# A nanobody against a DUF6924 domain-containing protein

The target was a DUF6924 domain-containing protein from Actinomycetes.

Target sequence: MDRLPEGSGAVVIRTDFTDERAWDQLRTYMDSYAPEGLLVDVRTVDDPRNQGMTTGQLRSLVPDRAEYPYLAVADSGTFASHLAARDRTLLVVDLDEEGPGEVFRAVASSLAEIDANLSLANTDFGDYVEGVGHDGVYRGLEGM

Starting nanobody, numbered sequentially along the chain: EVQLVESGGGLVQAGGSLRLSCVASGIILSYSTNAWYRQPPGNERDWVATINRKKTFYADSVKGRFTVSRDNAKNTLYLQMNSLEPEDTATYYCWDNRDDIWGQGTLVTVSS

Predicted starting complex, target first:
Amino acid sequence: MDRLPEGSGAVVIRTDFTDERAWDQLRTYMDSYAPEGLLVDVRTVDDPRNQGMTTGQLRSLVPDRAEYPYLAVADSGTFASHLAARDRTLLVVDLDEEGPGEVFRAVASSLAEIDANLSLANTDFGDYVEGVGHDGVYRGLEGM
Amino acid sequence: EVQLVESGGGLVQAGGSLRLSCVASGIILSYSTNAWYRQPPGNERDWVATINRKKTFYADSVKGRFTVSRDNAKNTLYLQMNSLEPEDTATYYCWDNRDDIWGQGTLVTVSS
């Protein structure tokens, strides 16, 4: 019950339950990735027991870190502003066991790109960390 | 469990300097993006400066006067404020991009 799904693909874990409408809009947006020909099948974990979990606590839900090179988290920052779903931010957490536990924040519209590059090891996690703008958010080329 | 605690605010004459500190516990600042924001009396919270690994960014109104830095050994974010102007009067907040975490703020008052 408390463990993440087995298998592959992107996982978005919800840790803030204050705005159900925004969450439903974000989930609906992310469900459109596969129908639009994107290669990312996003799974969501919508368990109220995860309310307010830290990144350290979330790492304990991972059954095998090798299957998840990163976690995406819909946290209080995701819902802090009134934004369209594509522009809401997710916290992206590095799951490299040997790494320092770096994070970066990214707009939901960039998740498919991030998943593809990190899953194929095409891009180092640190390159994304360095790619955020002044507000701490990675927006890819579309946000430039 | 996670805390950001700002200090170093106070009353200073125009043209003076202050250094603000933000000590973090429960997280490691250098693994994320950190920023200073300020809220002038009766106004909205405004972005001031950001540090991310090797990069720093500044609002136009503070460029050349303010410097953001981190001391990773002390897990502390700094804002060096020089050539202060009355318009810099505000409560200054430390921020970390994990879960939109904020400190309690430290008041800076710049008198003419």
């Amino acid at each position: 019950m408390d463990r993440l799904p087995e298998g592959s693909g992107a996982v978005v874990i919800r840790t803030d339950f204050t705005d159900e409408r925004a969450w439903d809009q974000l989930r609906t947006y992310m469900d459109s990735y596969a129908p639009e020909g994107l290669l990312v099948d996003v799974r969501t974990v919508d368990d109220p027991r995860n309310q307010g979990m830290t990144t350290g606590q979330l790492r304990s839900l991972v059954p095998d870190r090798a299957e998840y090179p990163y976690l995406a988290v819909a946290d209080s920052g995701t819902f802090a502003s009134h934004l369209a779903a594509r522009d809401r931010t997710l916290l992206v957490v590095d799951l490299d066991e040997e790494g320092p536990g770096e994070v970066f924040r990214a707009v939901a519209s960039s998740l498919a790109e991030i998943d593809a590059n990190l899953s194929l090891a095409n891009t180092d996690f640190g390159d994304y960390v360095e790619g955020v703008g002044h507000d701490g958010v990675y927006r890819g080329l579309e946000g430039m | 469990e996670v805390q950001l605690v700002e200090s170093g605010g106070g009353l200073v004459q125009a043209g003076g300097s202050l250094r603000l500190s933000c000590v973090a516990s429960g997280i490691i600042l250098s693994y994320s993006t950190n920023a200073w924001y300020r809220q002038p009396p009766g106004n909205e919270r405004d972005w001031v400066a950001t540090i991310n690994r090797k990069k720093t960014f500044y609002a136009d109104s503070v460029k050349g006067r303010f410097t953001v830095s981190r001391d990773n050994a002390k897990n502390t974010l700094y804002l060096q404020m020089n050539s202060l102007e009355p318009e810099d009067t505000a409560t200054y907040y430390c921020w970390d991009n994990r879960d939109d975490i904020w400190g309690q703020g430290t008041l800076v008052t710049v008198s003419s």

All structures and binding outcomes described here were computed predictions, not experimental measurements.

## Round 1: Tyr31Arg/Thr50Arg/Arg53Lys

In the binder's CDR1, Tyr31 lay against target Pro100 and Glu102 and shared a backbone hydrogen bond with Val103. In CDR2, Thr50 hydrogen-bonded to the backbone of target His134, while Arg53 formed salt bridges with target Glu102 and Glu130.

The predicted affinity conferred by Tyr31Arg/Thr50Arg/Arg53Lys trailed far behind that of the starting design, which remained the incumbent. No reliable binding pose emerged. A long arginine may have fitted poorly in threonine's place, but the three effects could not be separated.

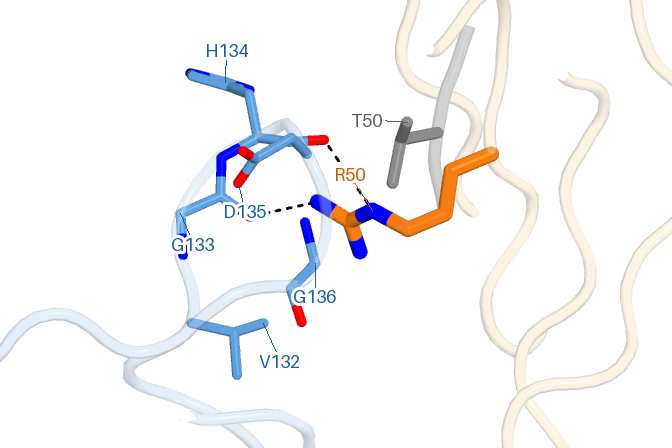
Thr50Arg beside target residues Val132 to Gly136, with the old side chain in gray, the new one in orange and the target in blue. In every panel, a dashed line is a polar contact in that particular model; the text counts only contacts that most of the models share.

## Round 2: Tyr31Asn

This substitution acted alone on the CDR1 ring that rested on target Pro100 and Glu102.

The Tyr31Asn variant was predicted to be better able to bind the target and became the incumbent. Asn31 kept the backbone bond to target Val103, touched Pro100 and Gly101, and added a hydrogen bond to the Pro100 backbone. Binder Trp95 also met target Asp135. A compact amide probably suited this loop's exposed backbone better than a bulky ring did.

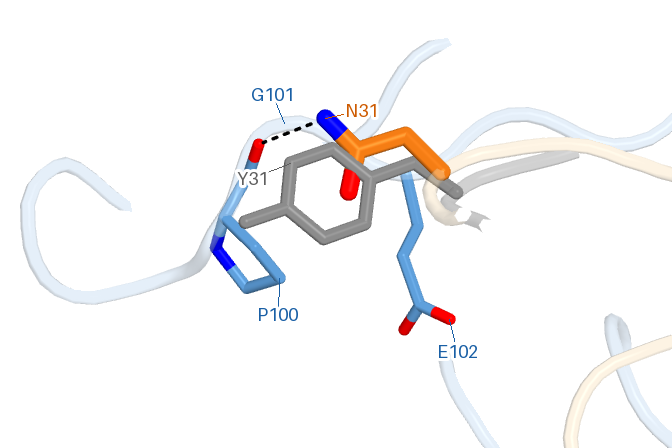
Tyr31Asn with target Pro100, Gly101 and Glu102.

## Round 3: Asn31His/Arg53Leu/Asp99Asn

Binder Asn31 was hydrogen-bonded to the target's Pro100 backbone, and Arg53 paired with target Glu102 and Glu130. In CDR3, Asp99 sat near the like-charged target Asp75.

The predicted effect of Asn31His/Arg53Leu/Asp99Asn was to weaken binding greatly, and the incumbent stayed. The complex could not be modelled with confidence. Leucine cannot form salt bridges, a loss that may have outweighed any relief of repulsion at position 99.

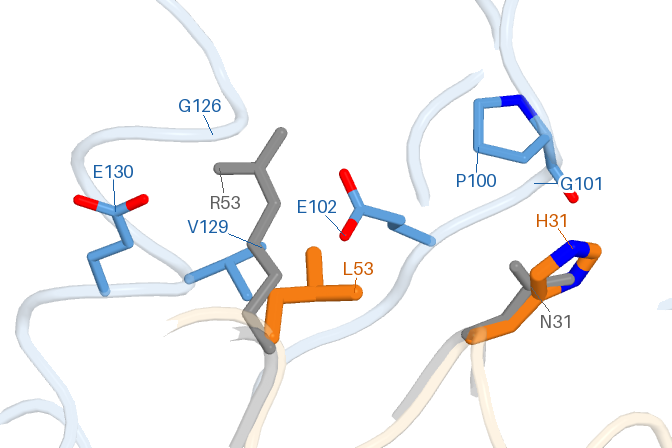
Asn31His and Arg53Leu, laid onto the earlier design's pose, near target Pro100, Glu102, Val129 and Glu130.

## Round 4: Asn31Arg

The binder's Asn31 touched target Pro100 and Gly101 and hydrogen-bonded to the backbones of Pro100 and Val103.

Relative to the incumbent, Asn31Arg seemed in the model to disfavor complex formation, and it was dropped. Arg31 preserved both hydrogen bonds but no longer packed against target Pro100, while binder Arg98 gained a bond to target Thr55. The hydrogen bonds alone were apparently insufficient, and a long, flexible side chain may have cost more to hold in place.

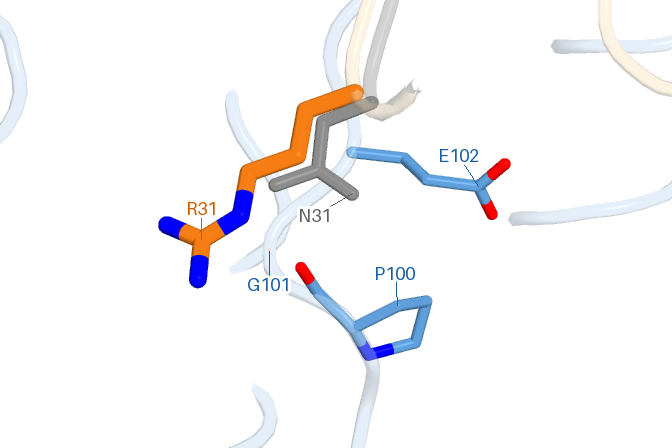
Asn31Arg with target Pro100, Gly101 and Glu102.

## Round 5: Arg98Glu

This substitution reversed the charge of a CDR3 residue that leaned on Val103, in a target strand.

The computed affinity conferred by Arg98Glu roughly equalled that of the incumbent, which was retained. Glu98 left target Val103 to touch and hydrogen-bond with Thr55, and binder Asn31 gained a bond to the target's Gly101 backbone. These gains and losses may have cancelled, and a positive charge at 98 appeared dispensable.

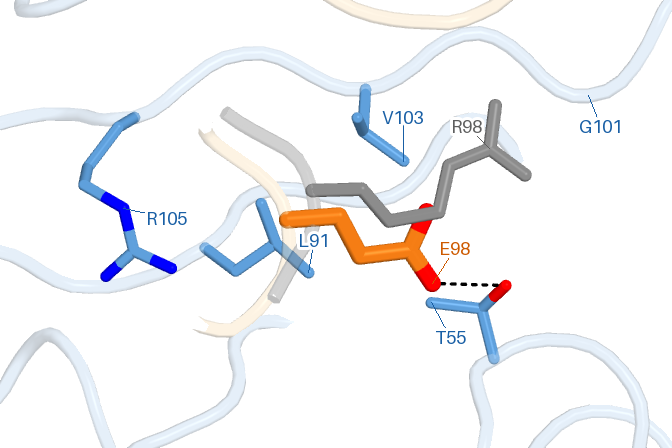
Arg98Glu among target Thr55, Leu91, Val103 and Arg105.

## Round 6: Phe57Trp

Phe57, in the binder's CDR2, rested on His134 in a target loop.

The Phe57Trp variant was expected to bind the target better and became the incumbent. The indole covered target Val132 and Gly133 as well as His134. Nearby, binder Lys54 settled against target Gly126 and Val129, while Arg53 lay against Glu102 and gave up its Glu130 salt bridge. Glycine leaves the backbone open to a flat ring, so broader coverage plausibly explained the gain.

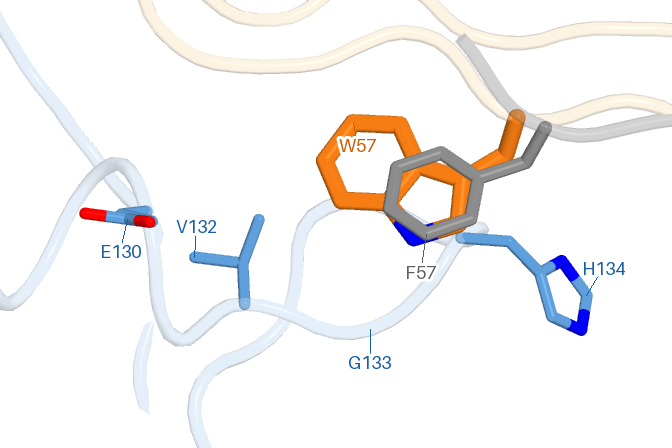
Phe57Trp with target Glu130, Val132, Gly133 and His134.

## Round 7: Asn31Arg

The substitution recurred, now alongside Trp57. Binder Asn31 still touched target Pro100 and Gly101 and bonded to the Pro100 and Val103 backbones.

Its predicted effect was to weaken binding severely, leaving the incumbent in place. Arg31 reproduced those contacts, so they did not explain the loss. CDR2, however, shifted: Arg53 regained target Glu130, Asn52 lost its packing on target Val129, and Lys54 left target Gly126 and Val129. The longer residue may have disturbed the seating of the neighboring binder loop.

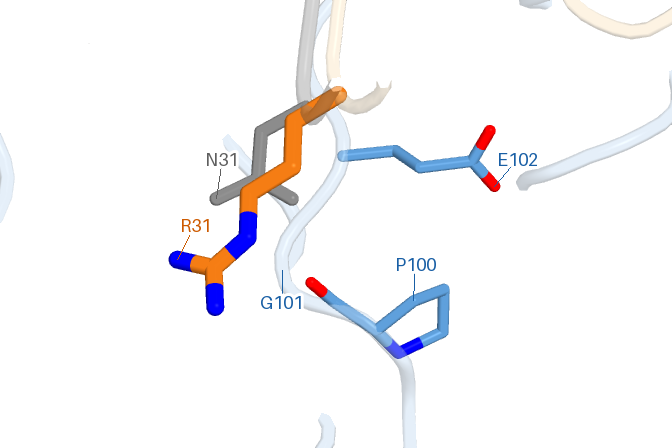
Asn31Arg beside target Pro100, Gly101 and Glu102.

## Round 8: Lys54Arg/Asp99Ser/Asp100Asn

Binder Lys54 lay along Gly126, Val129 and Glu130 of a target helix. In CDR3, Asp99 touched target Asp75 and made a backbone hydrogen bond to Ser76, while Asp100 only grazed target Gly77, Ala80 and Arg105.

Relative to the incumbent, Lys54Arg/Asp99Ser/Asp100Asn was predicted to disfavor complex formation strongly and was discarded. Arg54 added a salt bridge to target Glu102, but neither Ser99 nor Asn100 held a stable contact, and binder Lys55 slipped off target Glu130. Removing two negative charges near target Arg105 may have contributed.

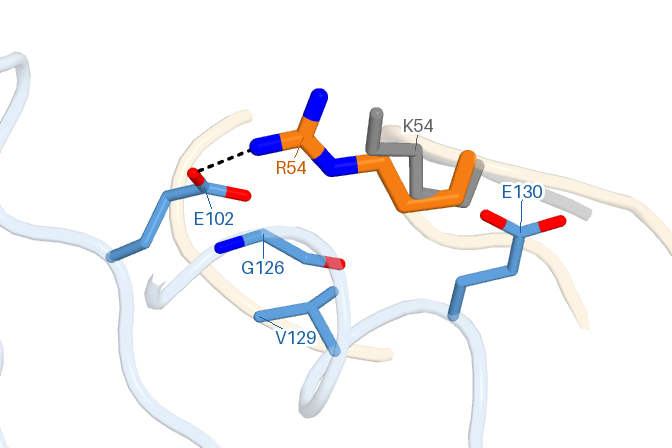
Lys54Arg with target Glu102, Gly126, Val129 and Glu130.

## Round 9: Lys54Arg

Here the binder lysine lying on target Gly126, Val129 and Glu130 was replaced on its own.

The modelled affinity conferred by Lys54Arg trailed that of the incumbent, which stood. Arg54 kept the helix contacts and again bridged to target Glu102, while binder Arg98 lost contact with target Leu91. Because binder Arg53 already engaged Glu102, a second arginine may have added little. The loss was smaller than in round 8, suggesting that the CDR3 pair had carried its own cost there.

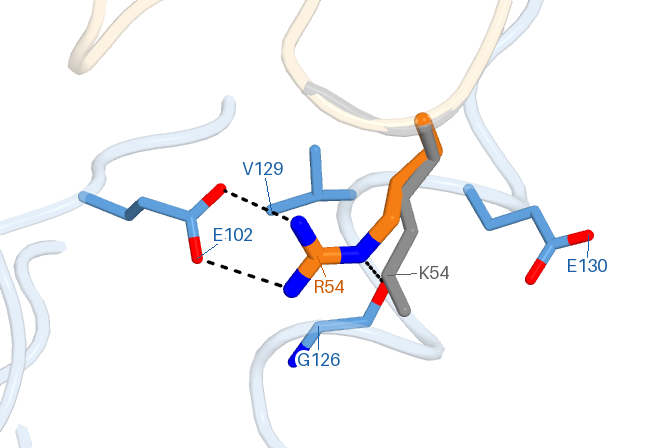
Lys54Arg alone, with target Glu102, Gly126, Val129 and Glu130.

## Round 10: Ser30Asp/Arg53Gly/Arg98Tyr

Ser30, in CDR1, had no persistent target contact. Binder Arg53 paired with target Glu102, and Arg98 touched target Leu91 and Val103 while its backbone bonded to Arg105.

The Ser30Asp/Arg53Gly/Arg98Tyr variant was predicted to be far less able to bind and was set aside. It yielded no trustworthy pose. Removing a salt bridge while adding an acid near an acidic target loop was a plausible cause, though no substitution was isolated.

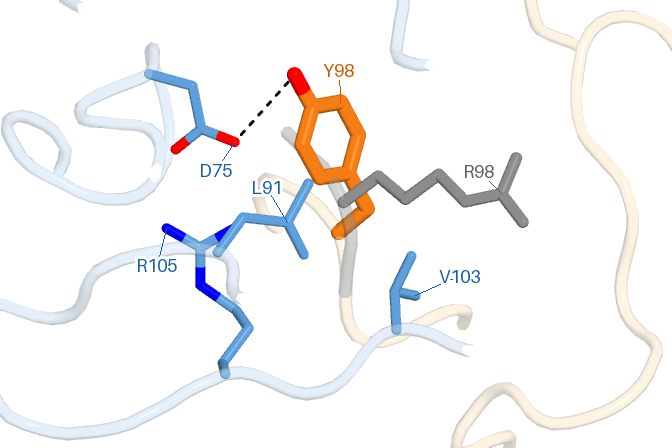
Arg98Tyr with target Asp75, Leu91, Val103 and Arg105.

## Round 11: Thr50Ser/Trp57Glu/Asp99Pro

Binder Thr50 bonded to the target's His134 backbone, Trp57 covered target Val132 to His134, and Asp99 sat against target Asp75 and Ser76.

The computed effect of Thr50Ser/Trp57Glu/Asp99Pro was to weaken binding, so the incumbent held. Ser50 preserved threonine's contacts, but Glu57 scarcely reached the target loop. Pro99 touched target Gly77 and Arg105, while binder Arg98 lost its backbone bond to Arg105. Lost aromatic coverage and a constrained CDR3 backbone may have outweighed new bonds from binder Lys55 to the target's Glu130 and Val132 backbones.

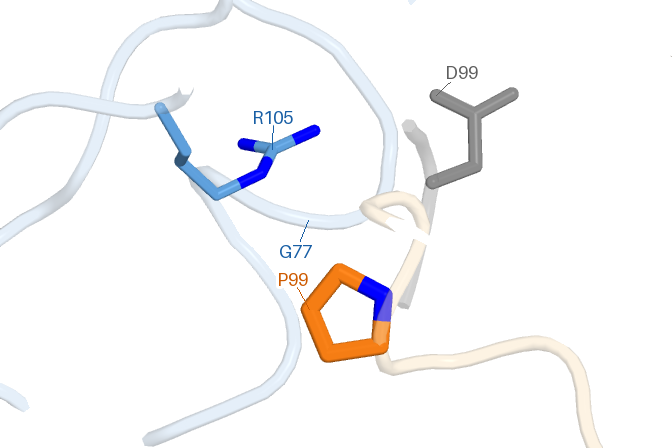
Asp99Pro near target Gly77 and Arg105, with the old binder laid onto the new pose.

## Round 12: Asn97Ser/Arg98Glu/Asp99Glu

In CDR3, Asn97 and Arg98 both made backbone hydrogen bonds to target Arg105. Asn97 also bonded to the target's Gly136 backbone, Arg98 touched target Leu91 and Val103, and Asp99 lay against target Asp75.

Relative to the incumbent, Asn97Ser/Arg98Glu/Asp99Glu seemed in the model to favor complex formation, and all three were carried forward. Both Arg105 bonds survived, although the Gly136 bond did not. Glu98 kept the packing on target Leu91 and Val103, and Glu99 had no lasting contact. Less repulsion from target Asp75 and a more acidic loop near Arg105 may have helped. Since Arg98Glu alone had been neutral in an earlier design, the credit belonged to the set.

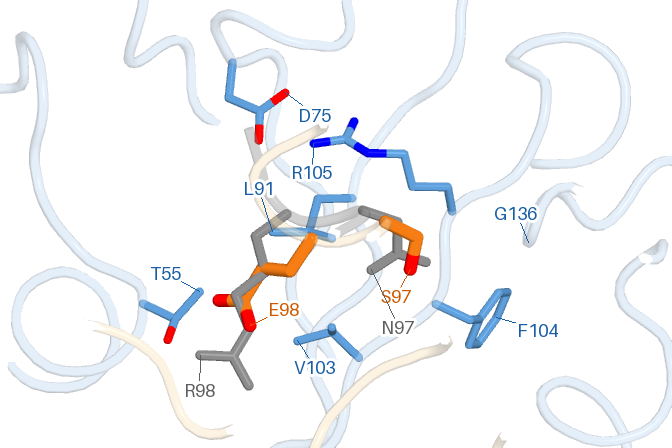
Arg98Glu and Asn97Ser with target Leu91, Val103, Arg105 and Gly136.

## Round 13: Asn52Val

Asn52, in CDR2, touched target Val129 and hydrogen-bonded to its backbone.

The predicted affinity conferred by Asn52Val fell below that of the incumbent, and asparagine was kept. Val52 retained the packing but could not supply the bond. Binder Arg53 moved toward the target helix as Lys54 left Gly126 and Val129, suggesting that the amide had helped to position CDR2.

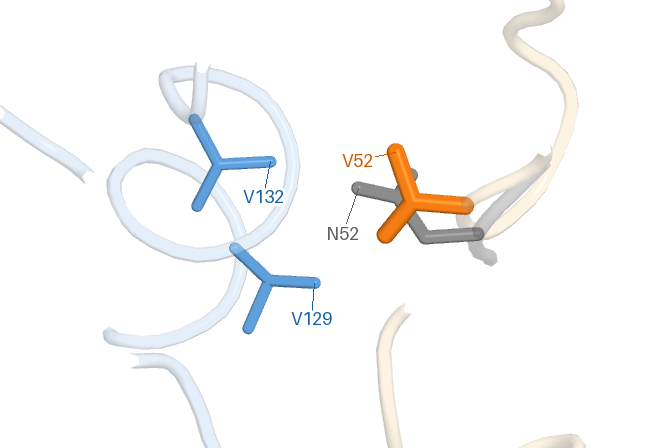
Asn52Val with target Val129 and Val132.

## Round 14: Glu98Asn

Binder Glu98 lay across target Leu91 and Val103, with its backbone bonded to Arg105.

The Glu98Asn variant was expected to be less able to bind and was not adopted. Asn98 kept the target Val103 contact and the backbone bond but missed Leu91. Its shorter reach was a likely reason, perhaps together with the lost charge.

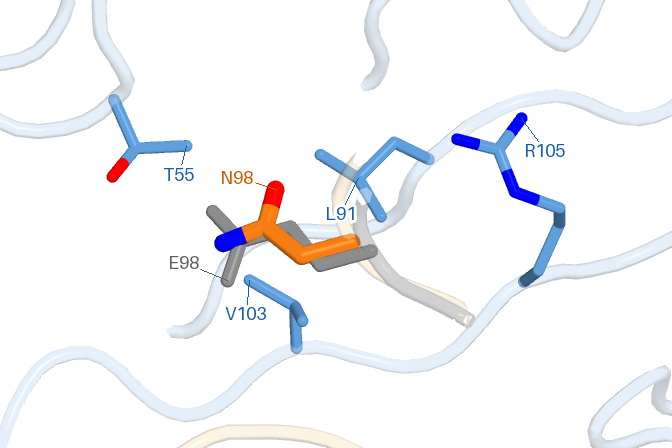
Glu98Asn with target Thr55, Leu91, Val103 and Arg105.

## Round 15: Arg53Phe/Trp57Phe/Glu98Asp

Binder Arg53 paired with target Glu102, Trp57 covered target Val132 to His134, and Glu98 spanned target Leu91 and Val103.

The modelled effect of Arg53Phe/Trp57Phe/Glu98Asp was to weaken binding sharply, and the incumbent remained. No dependable pose was obtained. The variant removed a salt bridge, reversed round 6 and shortened residue 98, any of which could have contributed.

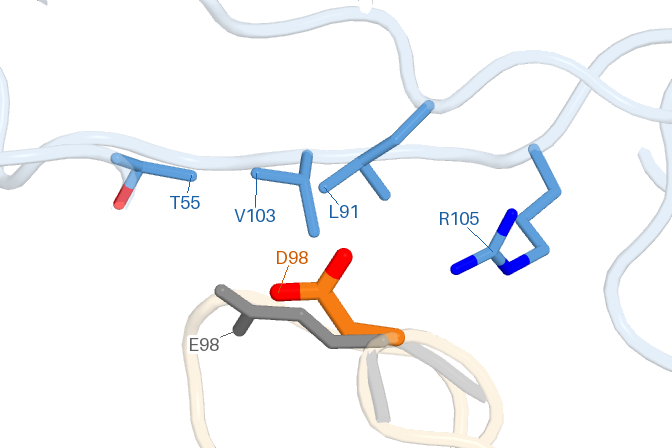
Glu98Asp, laid onto the earlier design's pose, near target Thr55, Leu91, Val103 and Arg105.

## Round 16: Thr50Ser/Lys54Arg/Ser97Tyr

Binder Thr50 bonded to target His134, Lys54 lay on the target helix at Gly126, Val129 and Glu130, and the Ser97 backbone bonded to target Arg105.

Relative to the incumbent, Thr50Ser/Lys54Arg/Ser97Tyr was predicted to disfavor complex formation heavily and was rejected. Its placement on the target was uncertain. Ser50 and Arg54 had each appeared in well-defined poses before, making crowding by Tyr97 a possible but unproven cause.

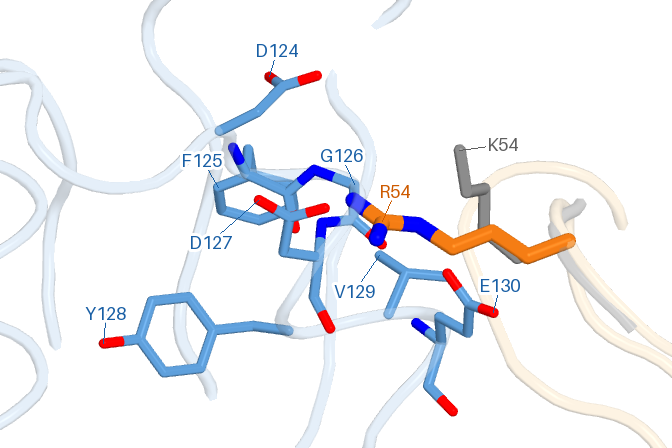
Lys54Arg, laid onto the earlier design's pose, beside target residues Asp124 to Glu130.

## The final design and what the target favored

The best design was that of round 12, which carried Tyr31Asn/Phe57Trp/Asn97Ser/Arg98Glu/Asp99Glu. It had a confidently modelled interface and was predicted to bind far better than the starting nanobody.

Final sequence: EVQLVESGGGLVQAGGSLRLSCVASGIILSNSTNAWYRQPPGNERDWVATINRKKTWYADSVKGRFTVSRDNAKNTLYLQMNSLEPEDTATYYCWDSEEDIWGQGTLVTVSS

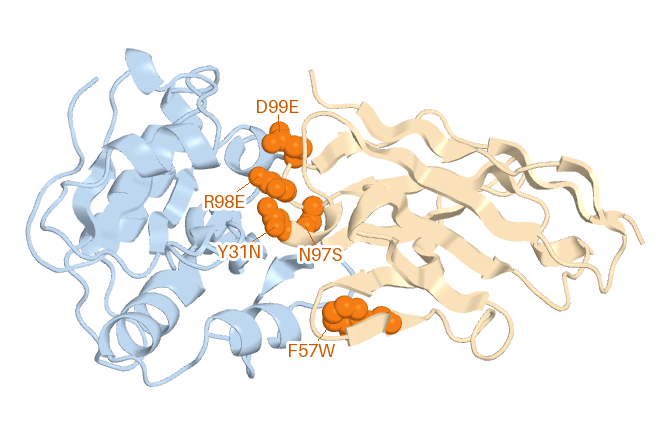
The final complex, with the target in pale blue, the binder in pale orange and the side chains that differ from the start as orange spheres.

The predictions favored side chains fitted to the target's exposed backbone. At binder position 31, compact asparagine suited the target's Pro100 loop better than tyrosine or arginine. At 52, they preferred an amide able to bond to target Val129, and at 57, a broad tryptophan over target Val132 to His134. Binder Trp47 and Thr50 also held His134, while Thr33 and Trp95 met target Gly136 and Asp135.

Beside the target helix, the models preferred lysine to arginine at binder position 54. They also supported keeping Arg53 opposite target Glu102: every variant that replaced it lost a reliable pose, although each carried other substitutions. In CDR3, they favored Ser97, Glu98 and Glu99 together, with backbone bonds to target Arg105 and a residue at 98 long enough to reach Leu91.

The substitutions that the predictions most clearly advised against were arginine at 31 or 54, valine at 52 and asparagine at 98. An added salt bridge, as with Arg54, did not by itself improve predicted binding.